Q: The target is a Type I restriction enzyme R protein N-terminal domain-containing protein from Bacteroidota.

Target sequence: MQLKFPTYKFKTKSEQNTNYVFDIVRKKYVVLTPEEWVRQHVLHYLTLDKNYPYSLLAVERGLNVNGRKKRFDVLAFNKNGQPQLLIECKSPDIEINIAVFEQIAVYNSAFGVKQLLVTNGLQHIVVQYTADFKEYTFLEDVPEWESDVLM

Starting nanobody, numbered sequentially along the chain: AVQLQASGGGFVQPGGSLRLSCAASGFTFSRYAMNWFRQAPGKEREFVSEIGGIDGGTYYADSVKGRFTISRDNSKNTVYLQMNSLRAEDTATYYCAKLRGIGSILDPKYYWGQGTQVTVSS

Computed backbone of the complex, before any changes:
Amino acid sequence: MQLKFPTYKFKTKSEQNTNYVFDIVRKKYVVLTPEEWVRQHVLHYLTLDKNYPYSLLAVERGLNVNGRKKRFDVLAFNKNGQPQLLIECKSPDIEINIAVFEQIAVYNSAFGVKQLLVTNGLQHIVVQYTADFKEYTFLEDVPEWESDVLM
Amino acid sequence: AVQLQASGGGFVQPGGSLRLSCAASGFTFSRYAMNWFRQAPGKEREFVSEIGGIDGGTYYADSVKGRFTISRDNSKNTVYLQMNSLRAEDTATYYCAKLRGIGSILDPKYYWGQGTQVTVSS
């Protein structure tokens, strides 16, 4: 299944009629579902094309952020160890439109992470929140790690 | 910096053929899709064809299906457009293009090459 990402070489294996893909951040094989395929493309894009260090990515982890509990698909940290980019991954068969995106953006504004990517692997929306998290602007792409946009 | 240079245009009679080339640099060519667009005088730039990265598919506008073939040579960082059975309405400046990043669905942006003129006339 071809996604709207650069082409990458993935490590995969098949055991007992189940396909697995190697997760480069968690350093283990995980079940290859349609959503996992999207998540693995995100991880490769961030590390190989946008210069995000592997050690500053977290995958499917529950955290308390600003006193609230949050389970996230992917979270990227800045060089000060603070969350900077939050990523929500969907299966490619789940449409992302502006109404779906707005609900996700409102929910995630409470966690104090300045940038949000929502993607189903075929459709991508990237935003940066204003300092007060009451509004956001659309970005053309995920910023490079430590780019002028992040500053 | 991303650089794209299209070449191979010219004058051809209806029913003739041309092959366009686009040399690319400034990015890992084999991993990214490449595109051809064209613009006739007085018209908006329109999509012609796309080829995906390694093992990626090809896509064509309806107006060129069966007549045009997109291909790439990753060892030369070059994408090609073979244009057969040319018609007068194919007269346009042809541009190769690369999508910036992964592209937001709200406003996709491209890096554009300099165009090459194709003129189909008797």
């Amino acid at each position: 299944m071809q996604l709207k990402f650069p082409t990458y070489k993935f490590k995969t294996k098949s055991e007992q009629n189940t396909n697995y893909v190697f997760d480069i951040v968690r350093k283990k094989y995980v079940v290859l579902t349609p959503e996992e395929w999207v998540r693995q493309h995100v991880l490769h894009y961030l590390t190989l094309d946008k210069n995000y260090p592997y050690s500053l990515l977290a995958v499917e982890r529950g955290l308390n952020v600003n006193g609230r509990k949050k389970r996230f698909d992917v979270l990227a940290f800045n060089k000060n160890g603070q969350p900077q980019l939050l990523i929500e991954c969907k299966s490619p068969d789940i449409e992302i439109n502006i109404a779906v995106f707005e609900q996700i953006a409102v929910y995630n504004s409470a966690f104090g992470v300045k940038q949000l990517l929502v993607t189903n692997g075929l459709q991508h929306i990237v935003v940066q929140y204003t300092a007060d998290f009451k509004e956001y602007t659309f970005l053309e792409d995920v910023p490079e790690w430590e780019s002028d946009v992040l500053m | 910096a991303v650089q794209l240079q299209a070449s191979g245009g010219g004058f051809v009679q209806p029913g003739g053929s041309l092959r366009l080339s686009c040399a690319a640099s400034g990015f890992t060519f084999s991993r990214y899709a490449m595109n051809w667009f064209r613009q006739a005088p007085g018209k908006e730039r329109e999509f012609v064809s796309e080829i995906g990265g390694i093992d990626g598919g090809t896509y064509y506008a309806d107006s060129v299906k069966g007549r045009f073939t997109i291909s790439r040579d990753n060892s030369k960082n070059t994408v090609y457009l073979q244009m057969n059975s040319l018609r007068a309405e194919d007269t346009a400046t042809y541009y190769c293009a690369k999508l910036r990043g992964i592209g937001s669905i709200l406003d996709p942006k491209y890096y554009w090459g300099q165009g090459t003129q194709v003129t189909v006339s008797s």

A: All structures and binding effects here are computational predictions, not measurements.

Q: In the first round, what is the expected effect of Ile54Gly on binding?

A: It is expected to enhance binding greatly, and the variant becomes the running best. Position 54, in the binder's CDR2, only grazes target Thr7 with either residue, but the backbone of neighbouring binder Gly53 gains a hydrogen bond to that threonine. Glycine allows backbone shapes that isoleucine resists, so it may let the loop settle against the target.

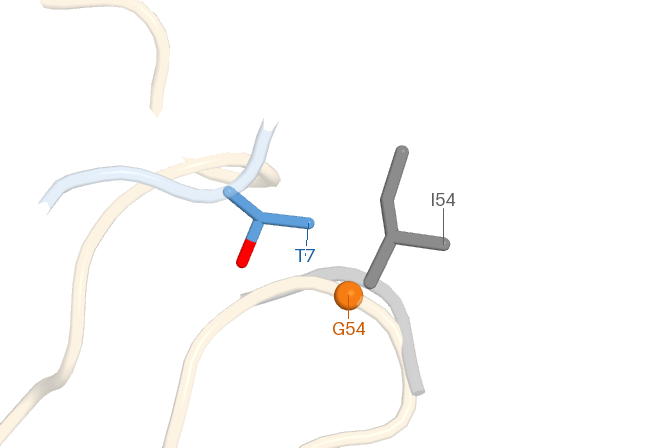
Ile54Gly beside target Thr7, with the old side chain in gray, the new residue in orange and the target in blue. In every panel, a dashed line is a polar contact in that particular model; the text follows the consensus of the predictions, so the two can differ.

Q: If the binder also carries Gly101Arg, does binding get stronger?

A: No, it is predicted to weaken sharply, so Gly101 stays. This CDR3 glycine lightly brushes target Tyr45 and Asp141. Arginine could in principle pair with the aspartate, but the variant has no reliable binding pose. There may be too little room for a long side chain, or the loop may need glycine's flexibility.

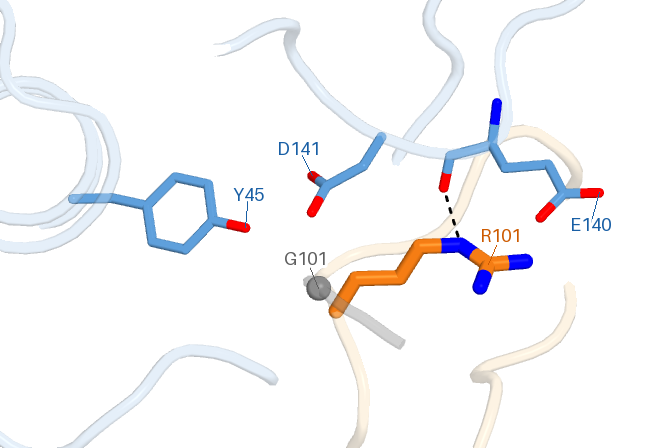
Gly101Arg with target Tyr45, Glu140 and Asp141.

Q: Does Gly52Leu/Leu106Pro weaken or strengthen the grip on the target?

A: It strengthens the predicted grip, and both mutations join the running best. In CDR2, Gly52 has no lasting contact, whereas Leu52 rests against target Gln2, and the binder's Gly53 backbone gains a hydrogen bond to that same residue. In CDR3, Pro106 keeps leucine's contacts with target Ile98 and Phe138 but gives up Ile125. Added packing or a stiffer loop could explain the gain, though neither mutation can be credited alone.

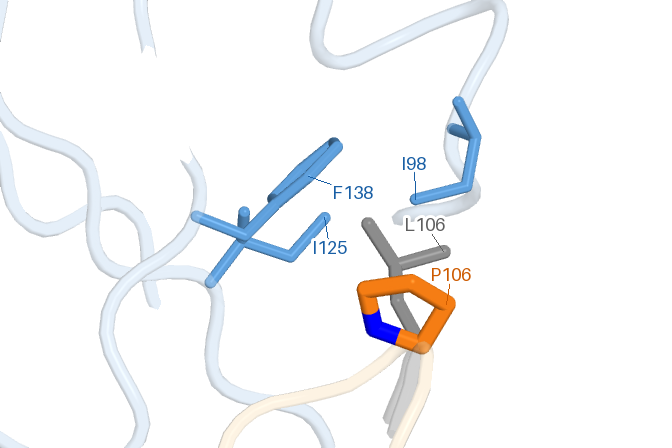
Leu106Pro with target Ile98, Ile125 and Phe138.

Q: Would Arg31Phe tighten or loosen the grip?

A: Loosen it considerably, by prediction, so it is dropped. Arg31, in CDR1, forms a salt bridge with Asp49 on a target helix, lies against target Tyr8 and hydrogen-bonds through its side chain to the backbone of target Thr7. Phenylalanine retains only a separate bond between the two backbones at Thr7. Its ring offers neither charge nor a hydrogen-bond donor, which probably accounts for the loss.

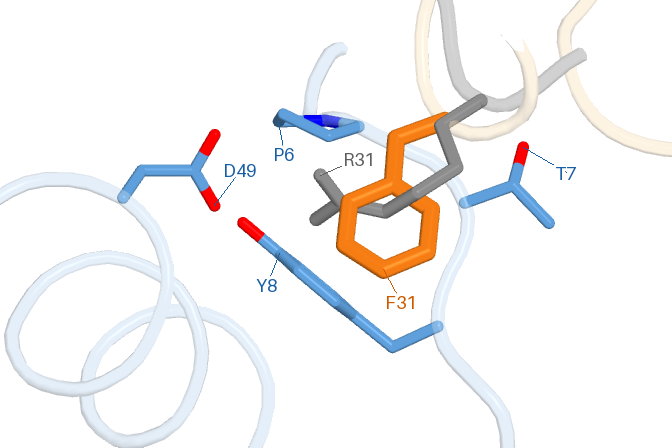
Arg31Phe with target Pro6, Thr7, Tyr8 and Asp49.

Q: What is Gly101Phe expected to do to binding?

A: It is expected to diminish binding greatly, and the running best stands. In place of glycine's faint contact with target Tyr45 and Asp141, there is again no dependable pose to inspect. Since a charged and an aromatic side chain both fare badly at this CDR3 site, bulk or backbone shape is a likelier cause than charge.

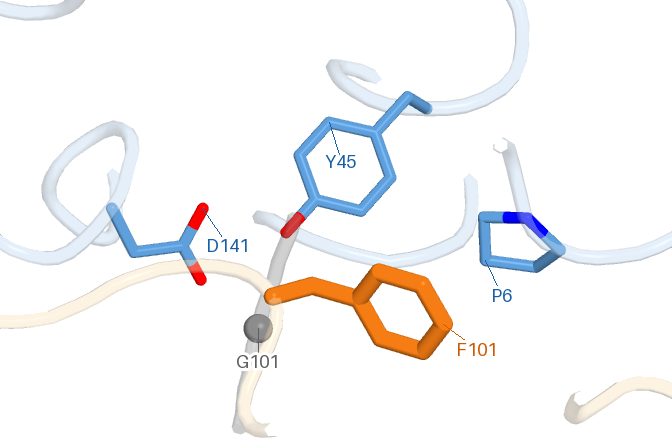
Gly101Phe laid onto the earlier design's pose, with target Pro6, Tyr45 and Asp141.

Q: With Ser104Gly, does the binder hold on more strongly?

A: No, its modelled hold weakens, and serine is kept. Ser104, in CDR3, hydrogen-bonds to the backbones of target Val126 and Leu139 and sits against Val126 and Glu140. Glycine preserves only the backbone-to-backbone bond with target Glu140, and nearby binder Ile102 loses its backbone bonds to target Tyr45 and Asp141. The small hydroxyl seems to help fasten the loop to exposed target backbone.

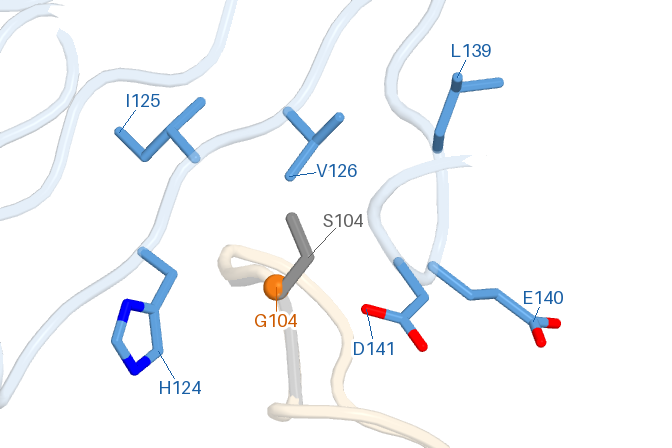
Ser104Gly with target His124, Val126, Leu139 and Glu140.

Q: Does Gly54Asn weaken or strengthen the grip?

A: It weakens the predicted grip severely, so Gly54 remains. Asparagine makes fuller contact with target Thr7 than glycine does, but binder Gly53 loses its backbone bond to target Gln2, and binder Ile102 loses some contact too. Both isoleucine and asparagine trail glycine by a wide margin, suggesting that the shape of this CDR2 turn matters more than side-chain contact.

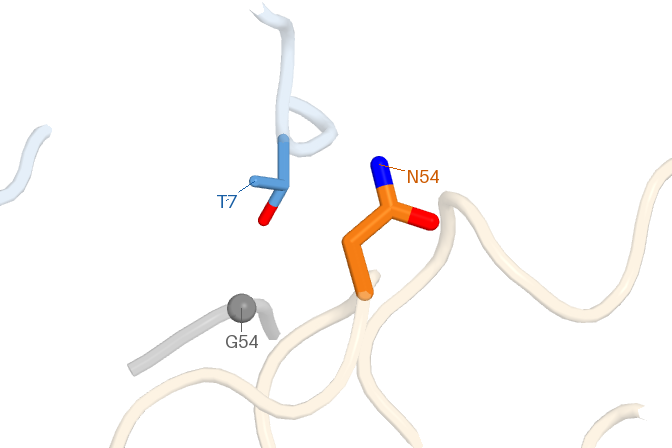
Gly54Asn beside target Thr7.

Q: Would Ser30Asp/Glu50Asn make the grip tighter or looser?

A: Looser, as computed, and neither is carried forward. In CDR1, Ser30 skims target Thr7, while Asp30 has no consistent contact. In CDR2, Glu50 forms a salt bridge with target Lys4, which neutral Asn50 cannot replace. Losing that charge pair is a plausible cause, but this round does not separate the two mutations.

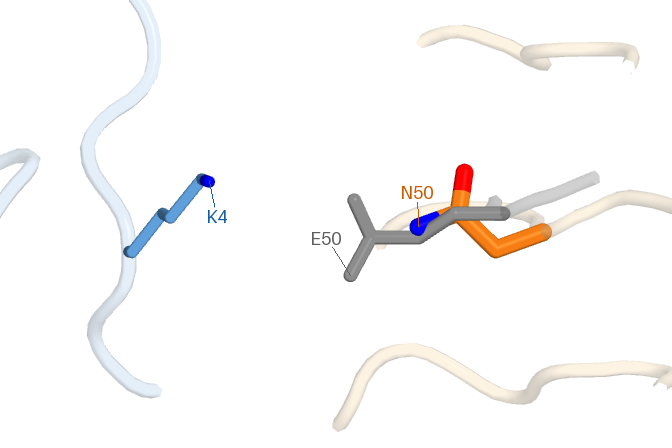
Glu50Asn beside target Lys4.

Q: What effect on binding is expected from Arg31Tyr?

A: A large drop is expected, leaving the running best unchanged. Tyrosine keeps the backbone pairing with target Thr7 but loses arginine's additional bond there, its contact with target Tyr8 and its salt bridge to Asp49. A hydroxyl on the ring apparently cannot substitute for a positive group at this CDR1 position.

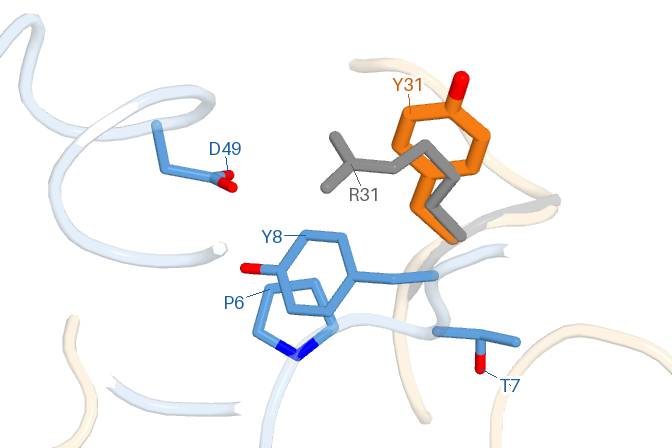
Arg31Tyr with target Pro6, Thr7, Tyr8 and Asp49.

Q: If the binder carries Ile102Glu, does binding get stronger?

A: No, it is predicted to become far weaker, so the mutation is set aside. Ile102, in CDR3, nestles among target Phe5, Tyr45, His124 and Asp141, with its backbone hydrogen-bonded to Tyr45 and Asp141. The glutamate variant cannot be placed on the target with confidence. Burying a negative charge among aromatic rings and beside an aspartate is likely to be costly.

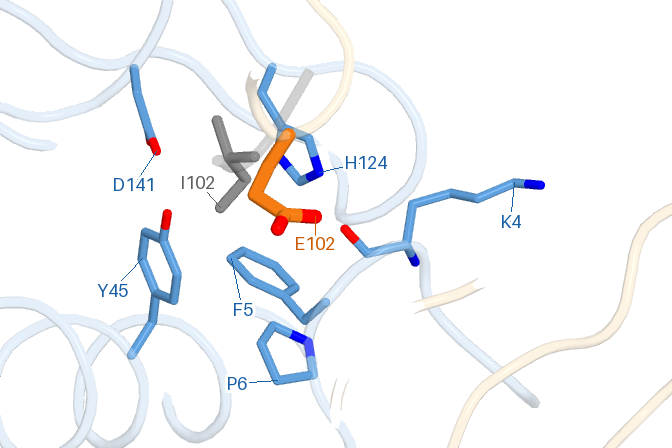
Ile102Glu with target Phe5, Tyr45, His124 and Asp141.

Q: Is the grip weakened or strengthened by Ile102Thr/Lys109Arg?

A: Greatly weakened in the prediction, and neither CDR3 mutation is kept. In the running best, Ile102 occupies the target's aromatic patch and Lys109 leans on target Glu140. The variant yields no trustworthy pose, so its contacts are unknown. Threonine is branched like isoleucine but smaller and more polar, and may fill the patch poorly, although the arginine could also contribute.

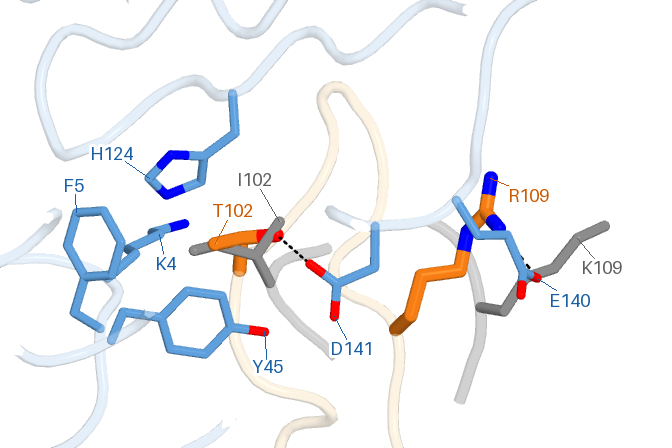
Ile102Thr/Lys109Arg with target Phe5, Tyr45, His124, Glu140 and Asp141.

Q: Would Arg31Asn tighten or loosen the hold?

A: Loosen it markedly, according to the prediction, so Arg31 stays. Asparagine retains just the backbone pairing with target Thr7. It can donate hydrogen bonds, but it is short and neutral, and the contacts with target Tyr8 and Asp49 disappear. Polarity alone seems insufficient at this spot in CDR1.

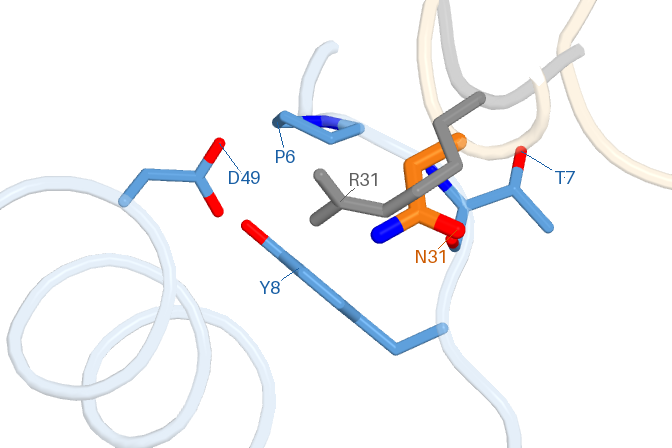
Arg31Asn with target Pro6, Thr7, Tyr8 and Asp49.

Q: How is Ile102Tyr expected to affect binding?

A: It is expected to diminish binding substantially, and isoleucine is retained. Tyrosine still meets target Phe5, Tyr45 and His124, and reaches Lys4 and Pro6 as well. However, binder Ser104 loses its hydrogen bonds to target Val126, Leu139 and Glu140. The larger ring may gain its extra contacts by displacing the adjoining stretch of CDR3.

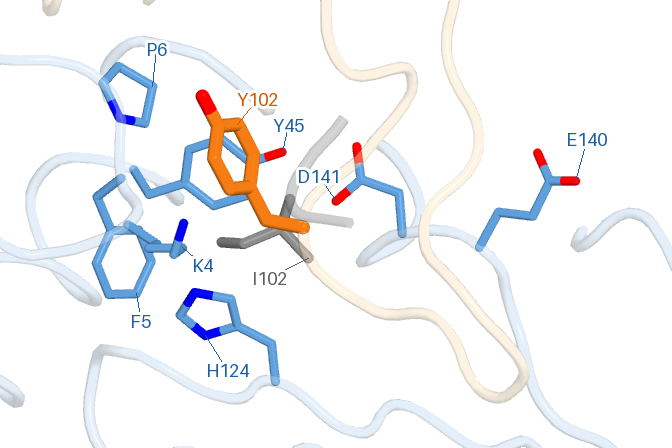
Ile102Tyr with target Lys4, Phe5, Pro6, Tyr45 and His124.

Q: Does binding get stronger if the binder carries Leu52Val?

A: No, predicted binding stays about the same, and the running best keeps leucine. Either side chain rests against target Gln2, so the smaller aliphatic group appears adequate at this CDR2 position. Some hydrogen bonds vanish elsewhere, including the one from binder Gly53 to target Gln2, without an evident cost.

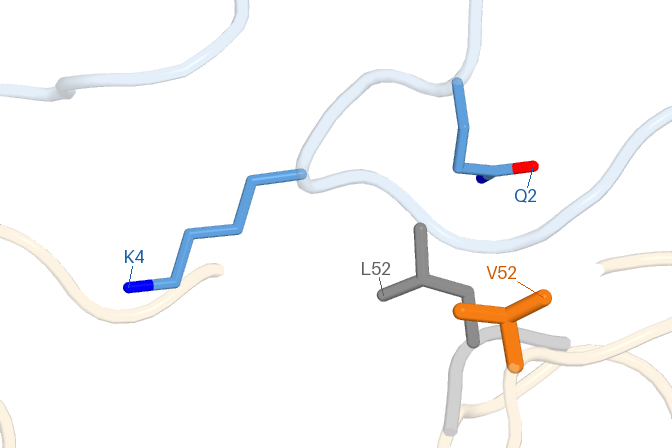
Leu52Val with target Gln2 and Lys4.

Q: Does Arg31His weaken or strengthen the grip?

A: It weakens the computed grip greatly and is not adopted. Histidine is shorter than arginine and mostly uncharged at neutral pH, and it keeps only the backbone pairing with target Thr7. Like phenylalanine, tyrosine and asparagine, it loses target Tyr8 and Asp49, which suggests that CDR1 needs arginine's combination of reach and charge.

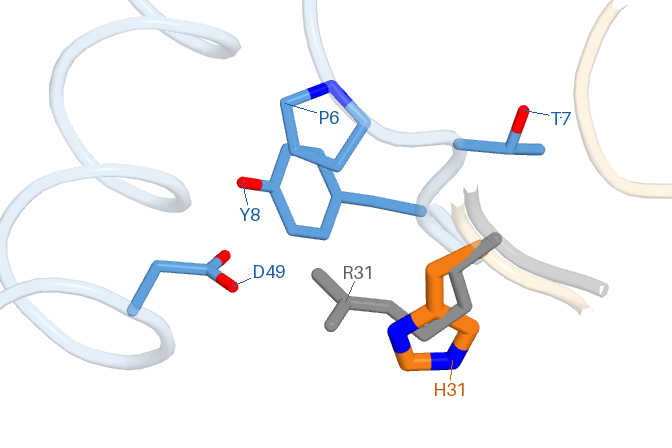
Arg31His with target Pro6, Thr7, Tyr8 and Asp49.

Q: Would Leu99Pro tighten or loosen the grip?

A: Tighten it, by prediction, and this variant becomes the running best. Neither residue at this CDR3 position makes sustained contact with the target, so direct contacts do not explain the gain. Elsewhere, binder Arg31, Tyr59 and Arg100 gain packing against target Pro6, Lys4 and Glu140 respectively, while binder Ile102 and Ser104 give up some contacts. Proline restricts the backbone and may hold the loop in a favorable shape.

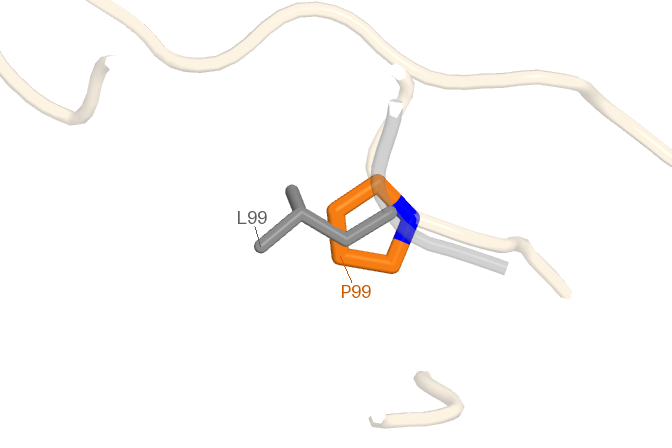
Leu99Pro, with no target residue near enough to be drawn.

Q: What is the expected effect of Gly53Ala/Gly57Ser?

A: It is expected to diminish binding, so both CDR2 glycines stay. Each hydrogen-bonds through its backbone to target Gln2, whereas Ala53 only brushes Gln2 and Thr7, and Ser57 has no stable contact. Binder Asp55 comes to rest on target Gln2, but binder Tyr59 leaves target Lys4. The added side chains may reshape the loop, though their separate effects are unknown.

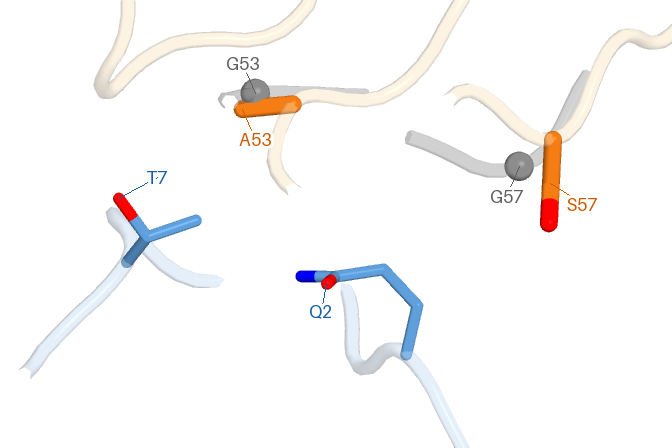
Gly53Ala/Gly57Ser with target Gln2 and Thr7.

Q: Which design is best overall?

A: The one carrying Gly52Leu/Ile54Gly/Leu99Pro/Leu106Pro. It is predicted to bind far better than the starting nanobody, and its interface is modelled with confidence.

Final sequence: AVQLQASGGGFVQPGGSLRLSCAASGFTFSRYAMNWFRQAPGKEREFVSEILGGDGGTYYADSVKGRFTISRDNSKNTVYLQMNSLRAEDTATYYCAKPRGIGSIPDPKYYWGQGTQVTVSS

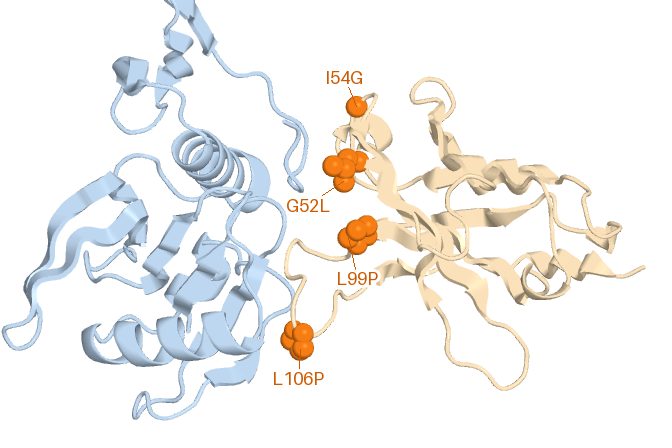
The whole final complex, with the target in pale blue, the binder in pale orange and the side chains that differ from the start as orange spheres.

Q: What does this target want from a binder?

A: The predictions favor two side-chain anchors. One is binder Arg31, long and positive, bridging to target Asp49 and bonding to the backbone of Thr7. The other is binder Ile102, a medium-sized hydrophobic residue set among target Phe5, Tyr45 and His124. Around it, they favor glycine at binder position 101 and a serine at 104 whose hydroxyl can reach target backbone.

In CDR2, they favor glycine at 54 and accept leucine or valine at 52, against target Gln2. Keeping binder Gly53 and Gly57, and Glu50 opposite target Lys4, also looks useful, though that evidence comes from paired mutations. In CDR3, proline is favored at 99, probably for loop shape, while Pro106 against target Phe138 is supported only together with Gly52Leu.

The predictions argue against aromatic or short neutral replacements for binder Arg31, bulky residues at 101, an acid or a large ring at 102, and isoleucine or asparagine at 54. They favor preserving the anchors and the loop shapes that present them over enlarging a side chain just to touch more of the target.